# Designing a minibinder for Mycoplasma mobile thymidylate synthase

The surface this binder covers on Mycoplasma mobile thymidylate synthase spans several helices, loops and strand edges, along with the enzyme's C-terminal tail. All structures here, and every gain, loss or neutral result, are computed estimates rather than measurements.

Target sequence: MEQYLSLLKEILEKGQKKEDRTNTGTISYFGTQRRYDLSKGFPLVTTKKVHLKSIIFELLWFIKGDTNIKYLVDNGVNIWNEWPYETFKKSKDFNGESLADFVLKIKSDTLFAKKYGELGPVYGKQWRNFNGTDQLFDAIETIKKNPDSRRIIVSAWAANEISKMALPPCHAFFQFYVNNNKLSLQLYQRSGDTFLGVPFNIASYSILLAMVAQITNYEVGEFIHTIGDTHIYLNHLEQVEEQLSRKPLKLPKLVLNKKIKNIDDFKYEDIEIIDYESHPAIKAKVAV

Starting binder: NSREDLADMLEELADFMTDEELEEARAFVENEEDEDELDIIYSQLMYAMSIMSESSSRLPPSTPEGRKALARQLAFLLGIDYQ

Computed backbone of the complex, before any changes:
């Protein structure tokens, strides 16, 4: 993944120190773009080990139009628990439950999950029901029926609903493009933790691109990743230098179940990364 | 590797765990034979940290509150009862 390493280098070379609300500080470069050609292999970083279980389930959760952590925790994915748990701890129903107790209640009690498992109208709600519009469905139909359209867009940025979300969307907006029998996807991401998060974001939206390409009978083209605030936290500089010292390995392959003809029918077992060889994982510091 | 990285993360978060919680967590990380499970846990934690870093209002990982939340998350992923 030379493109990802070049992004890390660009931030280190052209970025400027920027304070953030965490007081950790970053090197930040505003406005970056990278292109990942999926015909050359699946764009998963090989310079550190990354496991995709969590982002595959998160992607399926987005596609379902779901906003409740129950689907995630039922599948062993625990990336969104802290927001609803903090809200539950502040409620009058809180009776000293641990996070483990809370998650068990989410799994076992449907009414509890409905009340306390919600993240608000985030990603999946907007993708499948933006004020009554099924944007993902409409995008797929447009690719099939009018592939030359310049309006094949899905937006998660519902400005009037930002205050109702656990977190305003980072992956704010994406657009499909068809040319030469290839489907491409461009994501606008307003903010990217380049070391920790961006490898997962590249993989997630590249899987989405491949799924939609299969559903619409196109070859995979490029994932184009446009990021606003592209940053590296100052406490990760040594780890980034370590990753930059590593030579990229051969890219893995994404294999999808070819029988899937509807975007809603993909399951975790239908999505497989094969031939993934990587350097070891790299430690990430929590604090300065 | 993920085992060493999880062990290092536990030590960074030690101030937010009891001695008993930390001892159980260390034992899990040392004794877990399924290295794929450790990779899953570590990758979840890295992605969760990146999401927390994007939160401008509640759970940034560099604050004491954010580090406590991360310690709670890590303990949960390791099967430790965190109070």
């Amino acid at each position: 993944m030379e493109q990802y390493l070049s992004l890390l280098k660009e931030i280190l070379e052209k970025g400027q120190k920027k304070e953030d609300r965490t007081n950790t500080g970053t090197i930040s470069y505003f406005g970056t773009q990278r292109r990942y050609d999926l015909s050359k292999g699946f764009p998963l970083v090989t310079t550190k080990k990354v496991h995709l279980k969590s982002i595959i389930f998160e992607l399926l959760w987005f596609i379902k139009g779901d906003t409740n952590i129950k689907y995630l925790v039922d599948n062993g994915v625990n990336i969104w628990n802290e927001w609803p748990y903090e809200t539950f701890k502040k409620s009058k129903d809180f009776n000293g439950e641990s996070l483990a107790d809370f998650v068990l209640k989410i799994k076992s009690d449907t009414l509890f999950a409905k009340k306390y498992g919600e993240l608000g109208p985030v990603y999946g709600k907007q993708w499948r029901n933006f004020n009554g519009t099924d944007q993902l469905f409409d995008a797929i139909e447009t690719i099939k029926k009018n592939p030359d359209s310049r309006r094949i867009i899905v937006s998660a940025w519902a400005a009037n609903e930002i205050s109702k979300m656990a977190l305003p969307p980072c992956h704010a907006f994406f657009q499909f493009y068809v040319n030469n029998n290839k489907l491409s996807l461009q994501l606008y991401q307003r903010s990217g933790d380049t070391f920790l998060g961006v490898p997962f974001n590249i993989a997630s939206y590249s899987i989405l691109l491949a799924m939609v390409a299969q559903i619409t009978n196109y070859e995979v083209g490029e994932f184009i990743h446009t990021i606003g605030d592209t940053h590296i936290y100052l406490n990760h500089l040594e780890q980034v230098e370590e990753q930059l010292s590593r030579k990229p390995l051969k890219l893995p392959k994404l294999v999808l179940n070819k029988k899937i003809k509807n975007i809603d029918d993909f399951k975790y077992e239908d999505i497989e990364i094969i031939d993934y060889e990587s350097h070891p994982a790299i430690k990430a510091k929590v604090a300065v | 590797n993920s085992r060493e990285d999880l062990a290092d993360m536990l030590e960074e978060l030690a101030d937010f765990m009891t001695d008993e919680e930390l001892e159980e967590a260390r034992a899990f990380v040392e004794n877990e034979e399924d290295e794929d499970e450790l990779d899953i846990i570590y990758s979840q934690l890295m992605y969760a940290m990146s999401i927390m870093s994007e939160s401008s209002s509640r759970l940034p990982p560099s604050t004491p509150e954010g580090r406590k939340a991360l310690a709670r998350q890590l303990a949960f992923l390791l099967g430790i009862d965190y109070q």

Each design mutates the baseline, the best binder so far. Mutations always belong to the binder, and target residues are marked as such.

## Design 1

Problem: Is the binder predicted to bind better or worse after M49V, I51M, Q73S and F76W?

Solution: Far worse, so the starting binder remains the baseline. In helix 3, the shorter V49 keeps target L196 but loses V286, while M51 adds target I79. In helix 4, S73 hydrogen-bonds to target E82 instead of the N78 backbone, and W76 keeps phenylalanine's partners. Lost packing or tryptophan's bulk could be responsible.

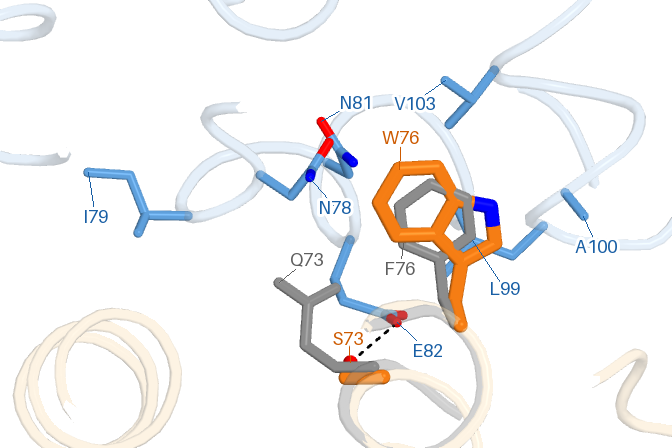
Binder F76W and Q73S near target N78, E82, L99 and V103, with old side chains gray, new ones orange and target residues blue. These views use one predicted model apiece and draw its polar contacts as dashes; the text goes by what most predictions agree on, which may be fewer bonds.

## Design 2

Problem: Is predicted binding preserved with Y47H?

Solution: Yes, essentially, and the baseline stands. In helix 3, tyrosine hydrogen-bonds to target E58, whereas histidine bonds to target S54. Either ring packs against target I55, I79 and F200, which may explain the tolerance.

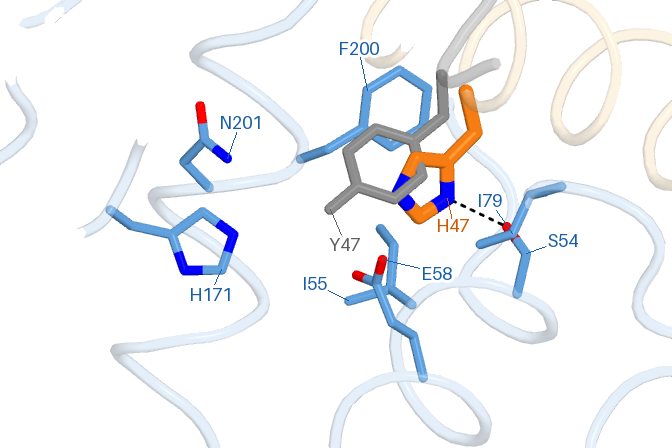
Binder Y47H with target S54, I55, E58, I79 and F200.

## Design 3

Problem: Does predicted binding go down after S62G?

Solution: No, it stays level, and the mutation is set aside. This loop serine hydrogen-bonds to target T22 and T24. Glycine gives those up but bonds backbone to backbone with target A287, perhaps compensating.

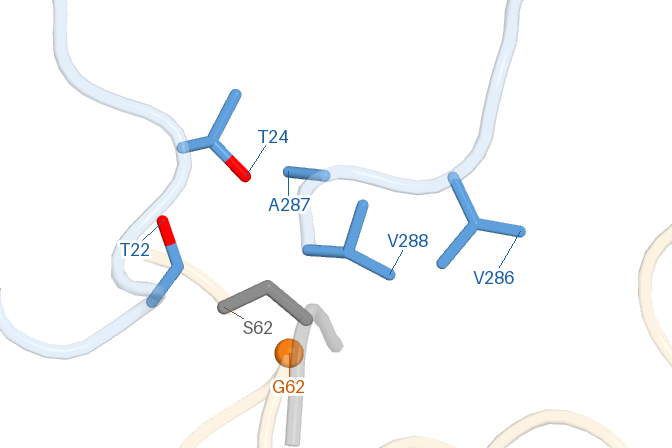
Binder S62G with target T22, T24 and A287.

## Design 4

Problem: Could D39E, S43M, Q44D and R72Y cost the binder some of its modelled grip?

Solution: Yes, it loosens greatly, so the baseline stays. Y72 cannot make arginine's salt bridges from helix 4 to target E82 and E86. In helix 3, M43 loses a hydrogen bond to the target's H51 backbone, and D44 trades bonds to the target's G76 and N78 backbones for one to S54. E39 still pairs with target K49, so the lost polar contacts seem likelier causes.

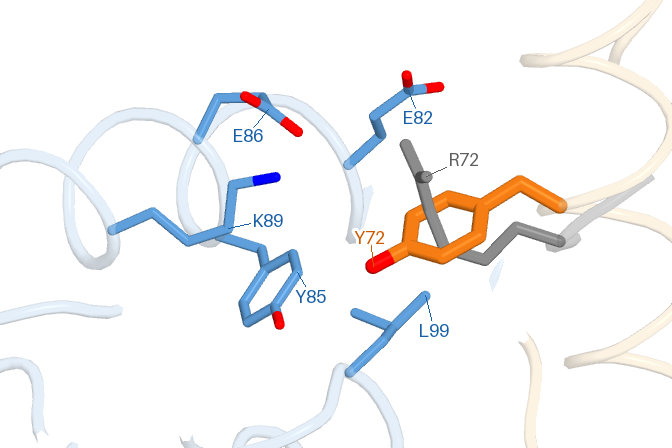
Binder R72Y with target E82, Y85, E86 and L99.

## Design 5

Problem: Is D8E predicted to impair binding?

Solution: No, binding is left intact, and the baseline is unchanged. Either acid rests against target K283 from helix 1, suggesting that the extra length matters little.

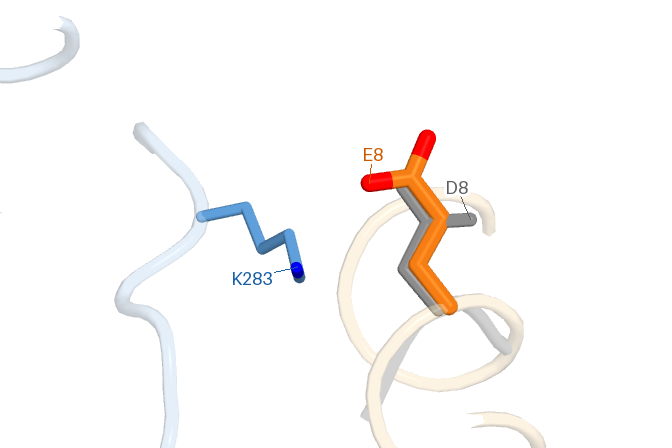
Binder D8E with target K283.

## Design 6

Problem: Is the Q73T variant expected to bind worse?

Solution: No, better, and it becomes the baseline. Threonine hydrogen-bonds to target E82, replacing glutamine's bond to the target's N78 backbone, and binder A48 now touches target I79. A short hydroxyl side chain plausibly suits the nearby acid. Serine makes that bond too in design 1, where accompanying mutations may mask any benefit.

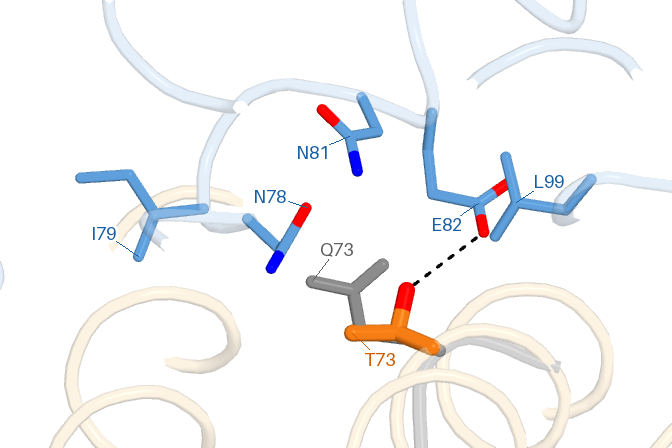
Binder Q73T with target N78, I79 and E82.

## Design 7

Problem: Would D5L, Y47F, R67K and R72M make predicted binding better or worse?

Solution: Worse, so none is kept. M72 still packs against target Y85 and L99 but cannot form salt bridges. L5 loses a hydrogen bond to the target's K283 backbone, F47 loses one to target E58, and K67 stays against target V286. Since design 2 tolerates losing the E58 bond, the missing charge at 72 is a stronger suspect.

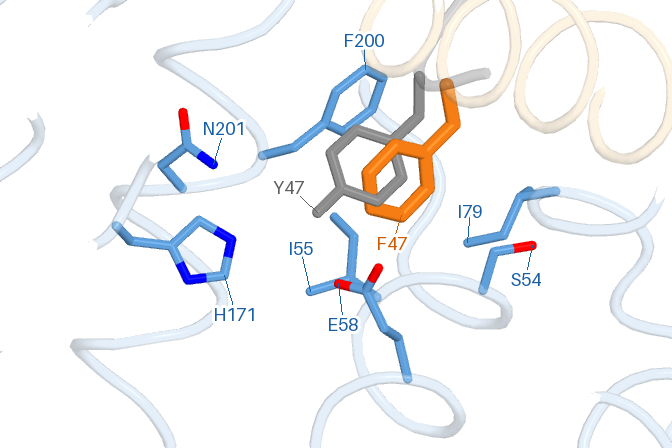
Binder Y47F with target S54, I55, E58, I79 and F200.

## Design 8

Problem: Does the variant with S50A, A69W, R72V and Y82F preserve predicted binding?

Solution: No, it is reduced, and the baseline holds. W69 spreads across target E82, Y85, E86 and L99, hydrogen-bonding to E86, but V72 retains only target L99. A50 still meets target L196, and F82 remains peripheral. The added ring apparently cannot make up for arginine's salt bridges.

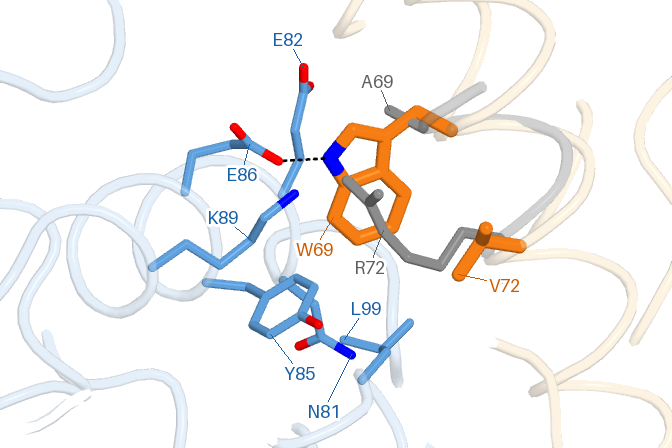
Binder R72V and A69W with target E82, Y85, E86 and L99.

## Design 9

Problem: After V29L, Q44E, Y47R and F76A, does predicted binding fall?

Solution: Yes, sharply, so these are dropped. Alanine abandons the patch that F76 covers, formed by target N78, L99, A100 and V103, probably a costly hydrophobic loss. R47 forms a salt bridge with target E58, but in an otherwise largely nonpolar spot. E44 loses the bond to the target's G76 backbone, and position 29 lies outside the interface.

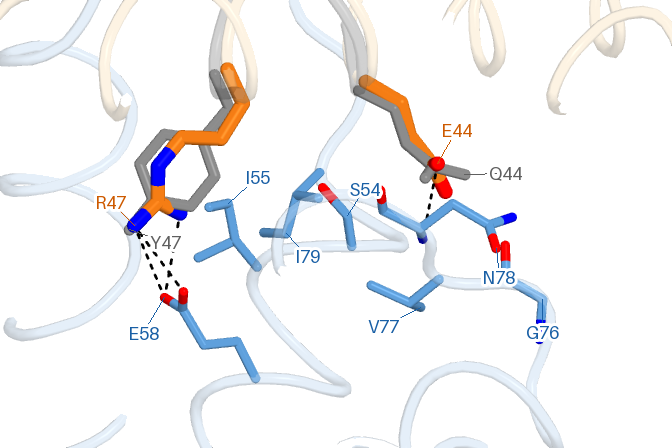
Binder Y47R and Q44E with target E58, G76, N78 and I79.

## Design 10

Problem: Could I51L loosen the modelled grip?

Solution: No, the grip stays much as before, and so does the baseline. Leucine keeps isoleucine's contacts with target W80 and W83 and also touches I79. This aromatic patch seems to accept either equally sized hydrophobe.

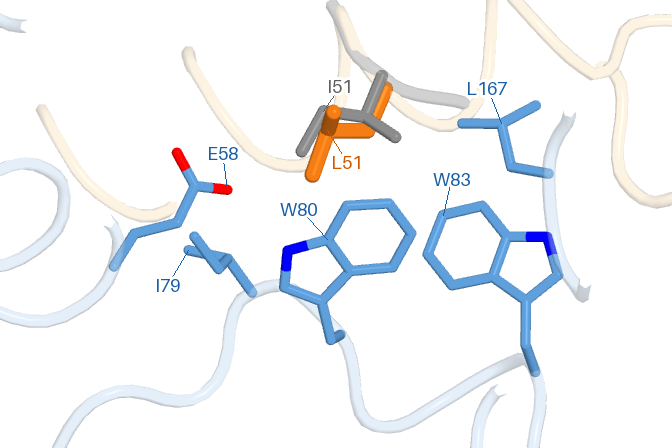
Binder I51L with target I79, W80 and W83.

## Design 11

Problem: Do M9Y, S43Y, M46E and S50A impair predicted binding?

Solution: No, they improve it, and all enter the baseline. Y9 adds packing against target K283 and a hydrogen bond to the target's A284 backbone. Y43 trades serine's hydrogen bond for packing along target K49, H51 and A281. E46 shifts from target L196 to F200, and A50 touches both. The broad tyrosine rings may help, but no mutation is tested alone.

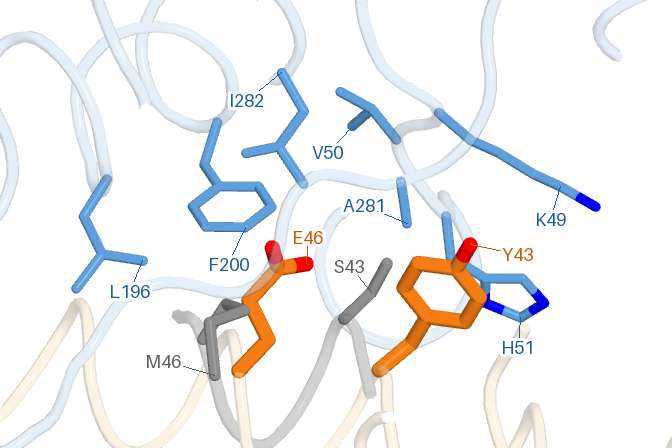
Binder S43Y and M46E with target K49, H51, L196 and F200.

## Design 12

Problem: Is the variant with Y9L, M49T, I51V and L77V predicted to bind worse?

Solution: Yes, far worse, and design 11 remains the baseline. L9 loses tyrosine's hydrogen bond and only grazes target V286. T49 loses target L196 and V51 loses target I79, although V77 sits more firmly against target N78. Together, the smaller side chains probably leave the interface underpacked.

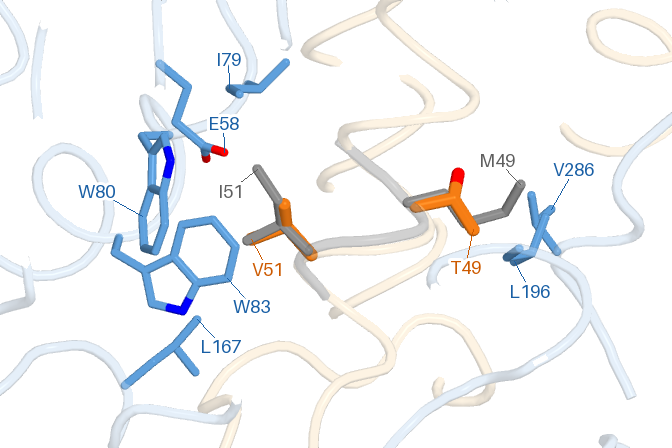
Binder I51V and M49T with target I79, W80, W83, L196 and V286.

## Design 13

Problem: Would the binder be expected to bind better or worse after I40D, Y47H, S53Q and S56G?

Solution: Better, making this the baseline. D40 forms a salt bridge with target K53, where isoleucine has no steady contact. H47 again bonds to target S54, Q53 gives up serine's hydrogen bond to target D193, and G56 only brushes the target. Y47H alone is neutral in design 2, so charge pairing or loop flexibility may contribute, though neither is isolated.

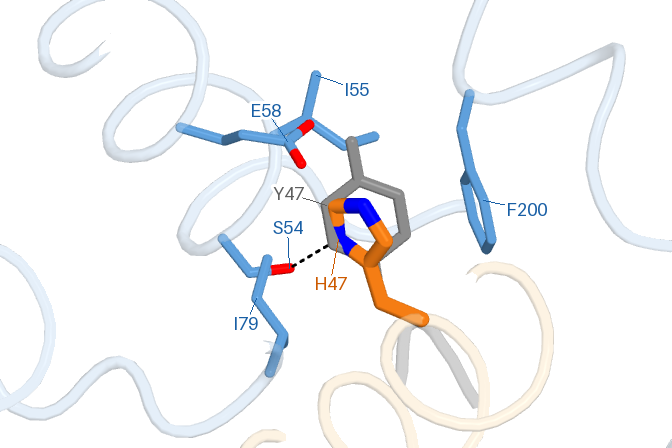
Binder Y47H with target S54, I55, E58, I79 and F200.

## Design 14

Problem: Is predicted binding preserved after D5L, Y43Q, I51V and G56V?

Solution: No, it is reduced, so the baseline stays. L5 moves from target K283 to A281, Q43 loses target K49 but hydrogen-bonds to the target's H51 backbone, and V51 again loses target I79. V56 packs against target R21 while binder S55 loses its hydrogen bonds to target R190, hinting that valine disturbs the loop.

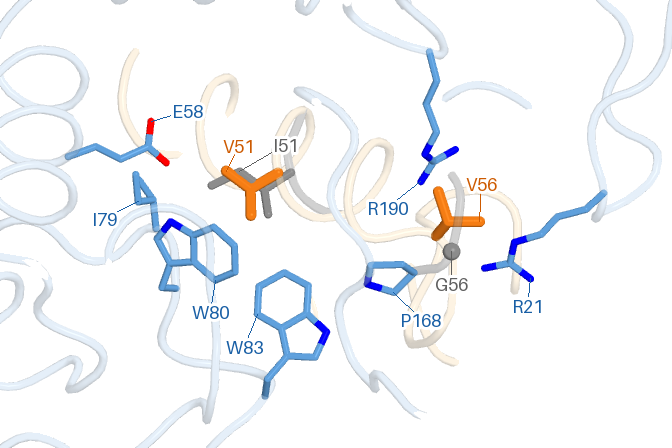
Binder I51V and G56V with target R21, I79, W80, W83 and R190.

## Design 15

Problem: Do D39A, D40N, R67S and Q83S lower predicted binding?

Solution: No, it stays level, and the baseline is retained. A39 and N40 give up salt bridges to target K49 and K53. S67 loses only faint contacts, and position 83 has no steady partner. The bridges seem dispensable, casting doubt on D40 as the source of design 13's gain.

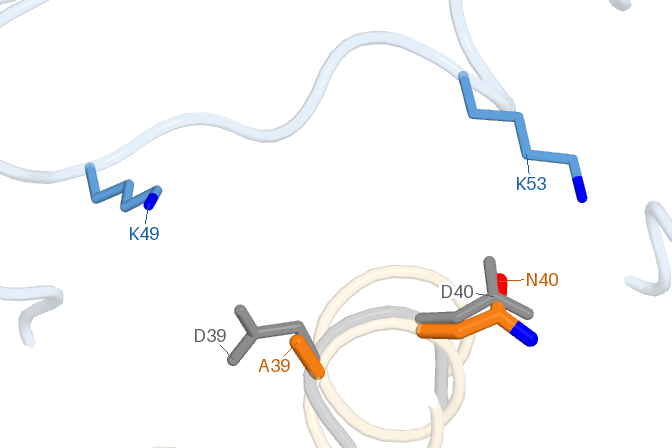
Binder D40N and D39A with target K49 and K53.

## What this target wants from a binder

The best binder is design 13, predicted to bind far better than the start. It carries M9Y, I40D, S43Y, M46E, Y47H, S50A, S53Q, S56G and Q73T.

Final binder: NSREDLADYLEELADFMTDEELEEARAFVENEEDEDELDDIYYQLEHAMAIMQESGSRLPPSTPEGRKALARTLAFLLGIDYQ

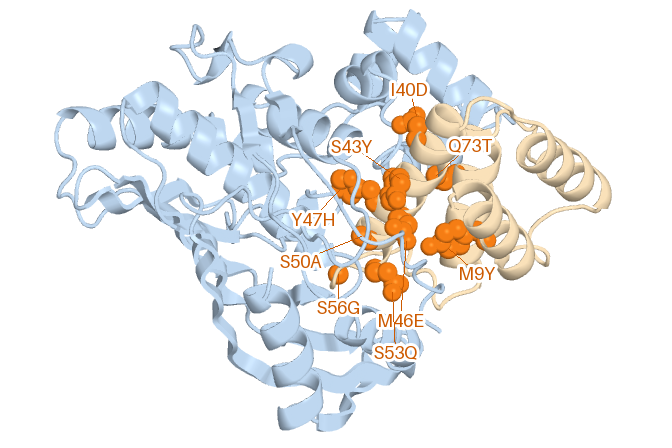
The final complex, with the target pale blue, the binder pale orange and side chains that differ from the start as orange spheres.

On helix 3, the predictions favor tyrosine or histidine at 47 against target I55, I79 and F200, methionine at 49 spanning target L196 and V286, and isoleucine or leucine at 51 against target W80 and W83. On helix 4, they favor arginine at 72 for target E82 and E86, threonine at 73 for target E82, and phenylalanine at 76 over target L99 and V103. Tyrosines at 9 and 43 arrive together in an improved design, while the acids at 39 and 40 appear optional.

The predictions disfavor designs that remove the charge at 72, shorten 49 or 51, replace F76, or put an acid at 44, where glutamine bonds to the target's backbone. These warnings are inferences, since each comes from designs with several mutations.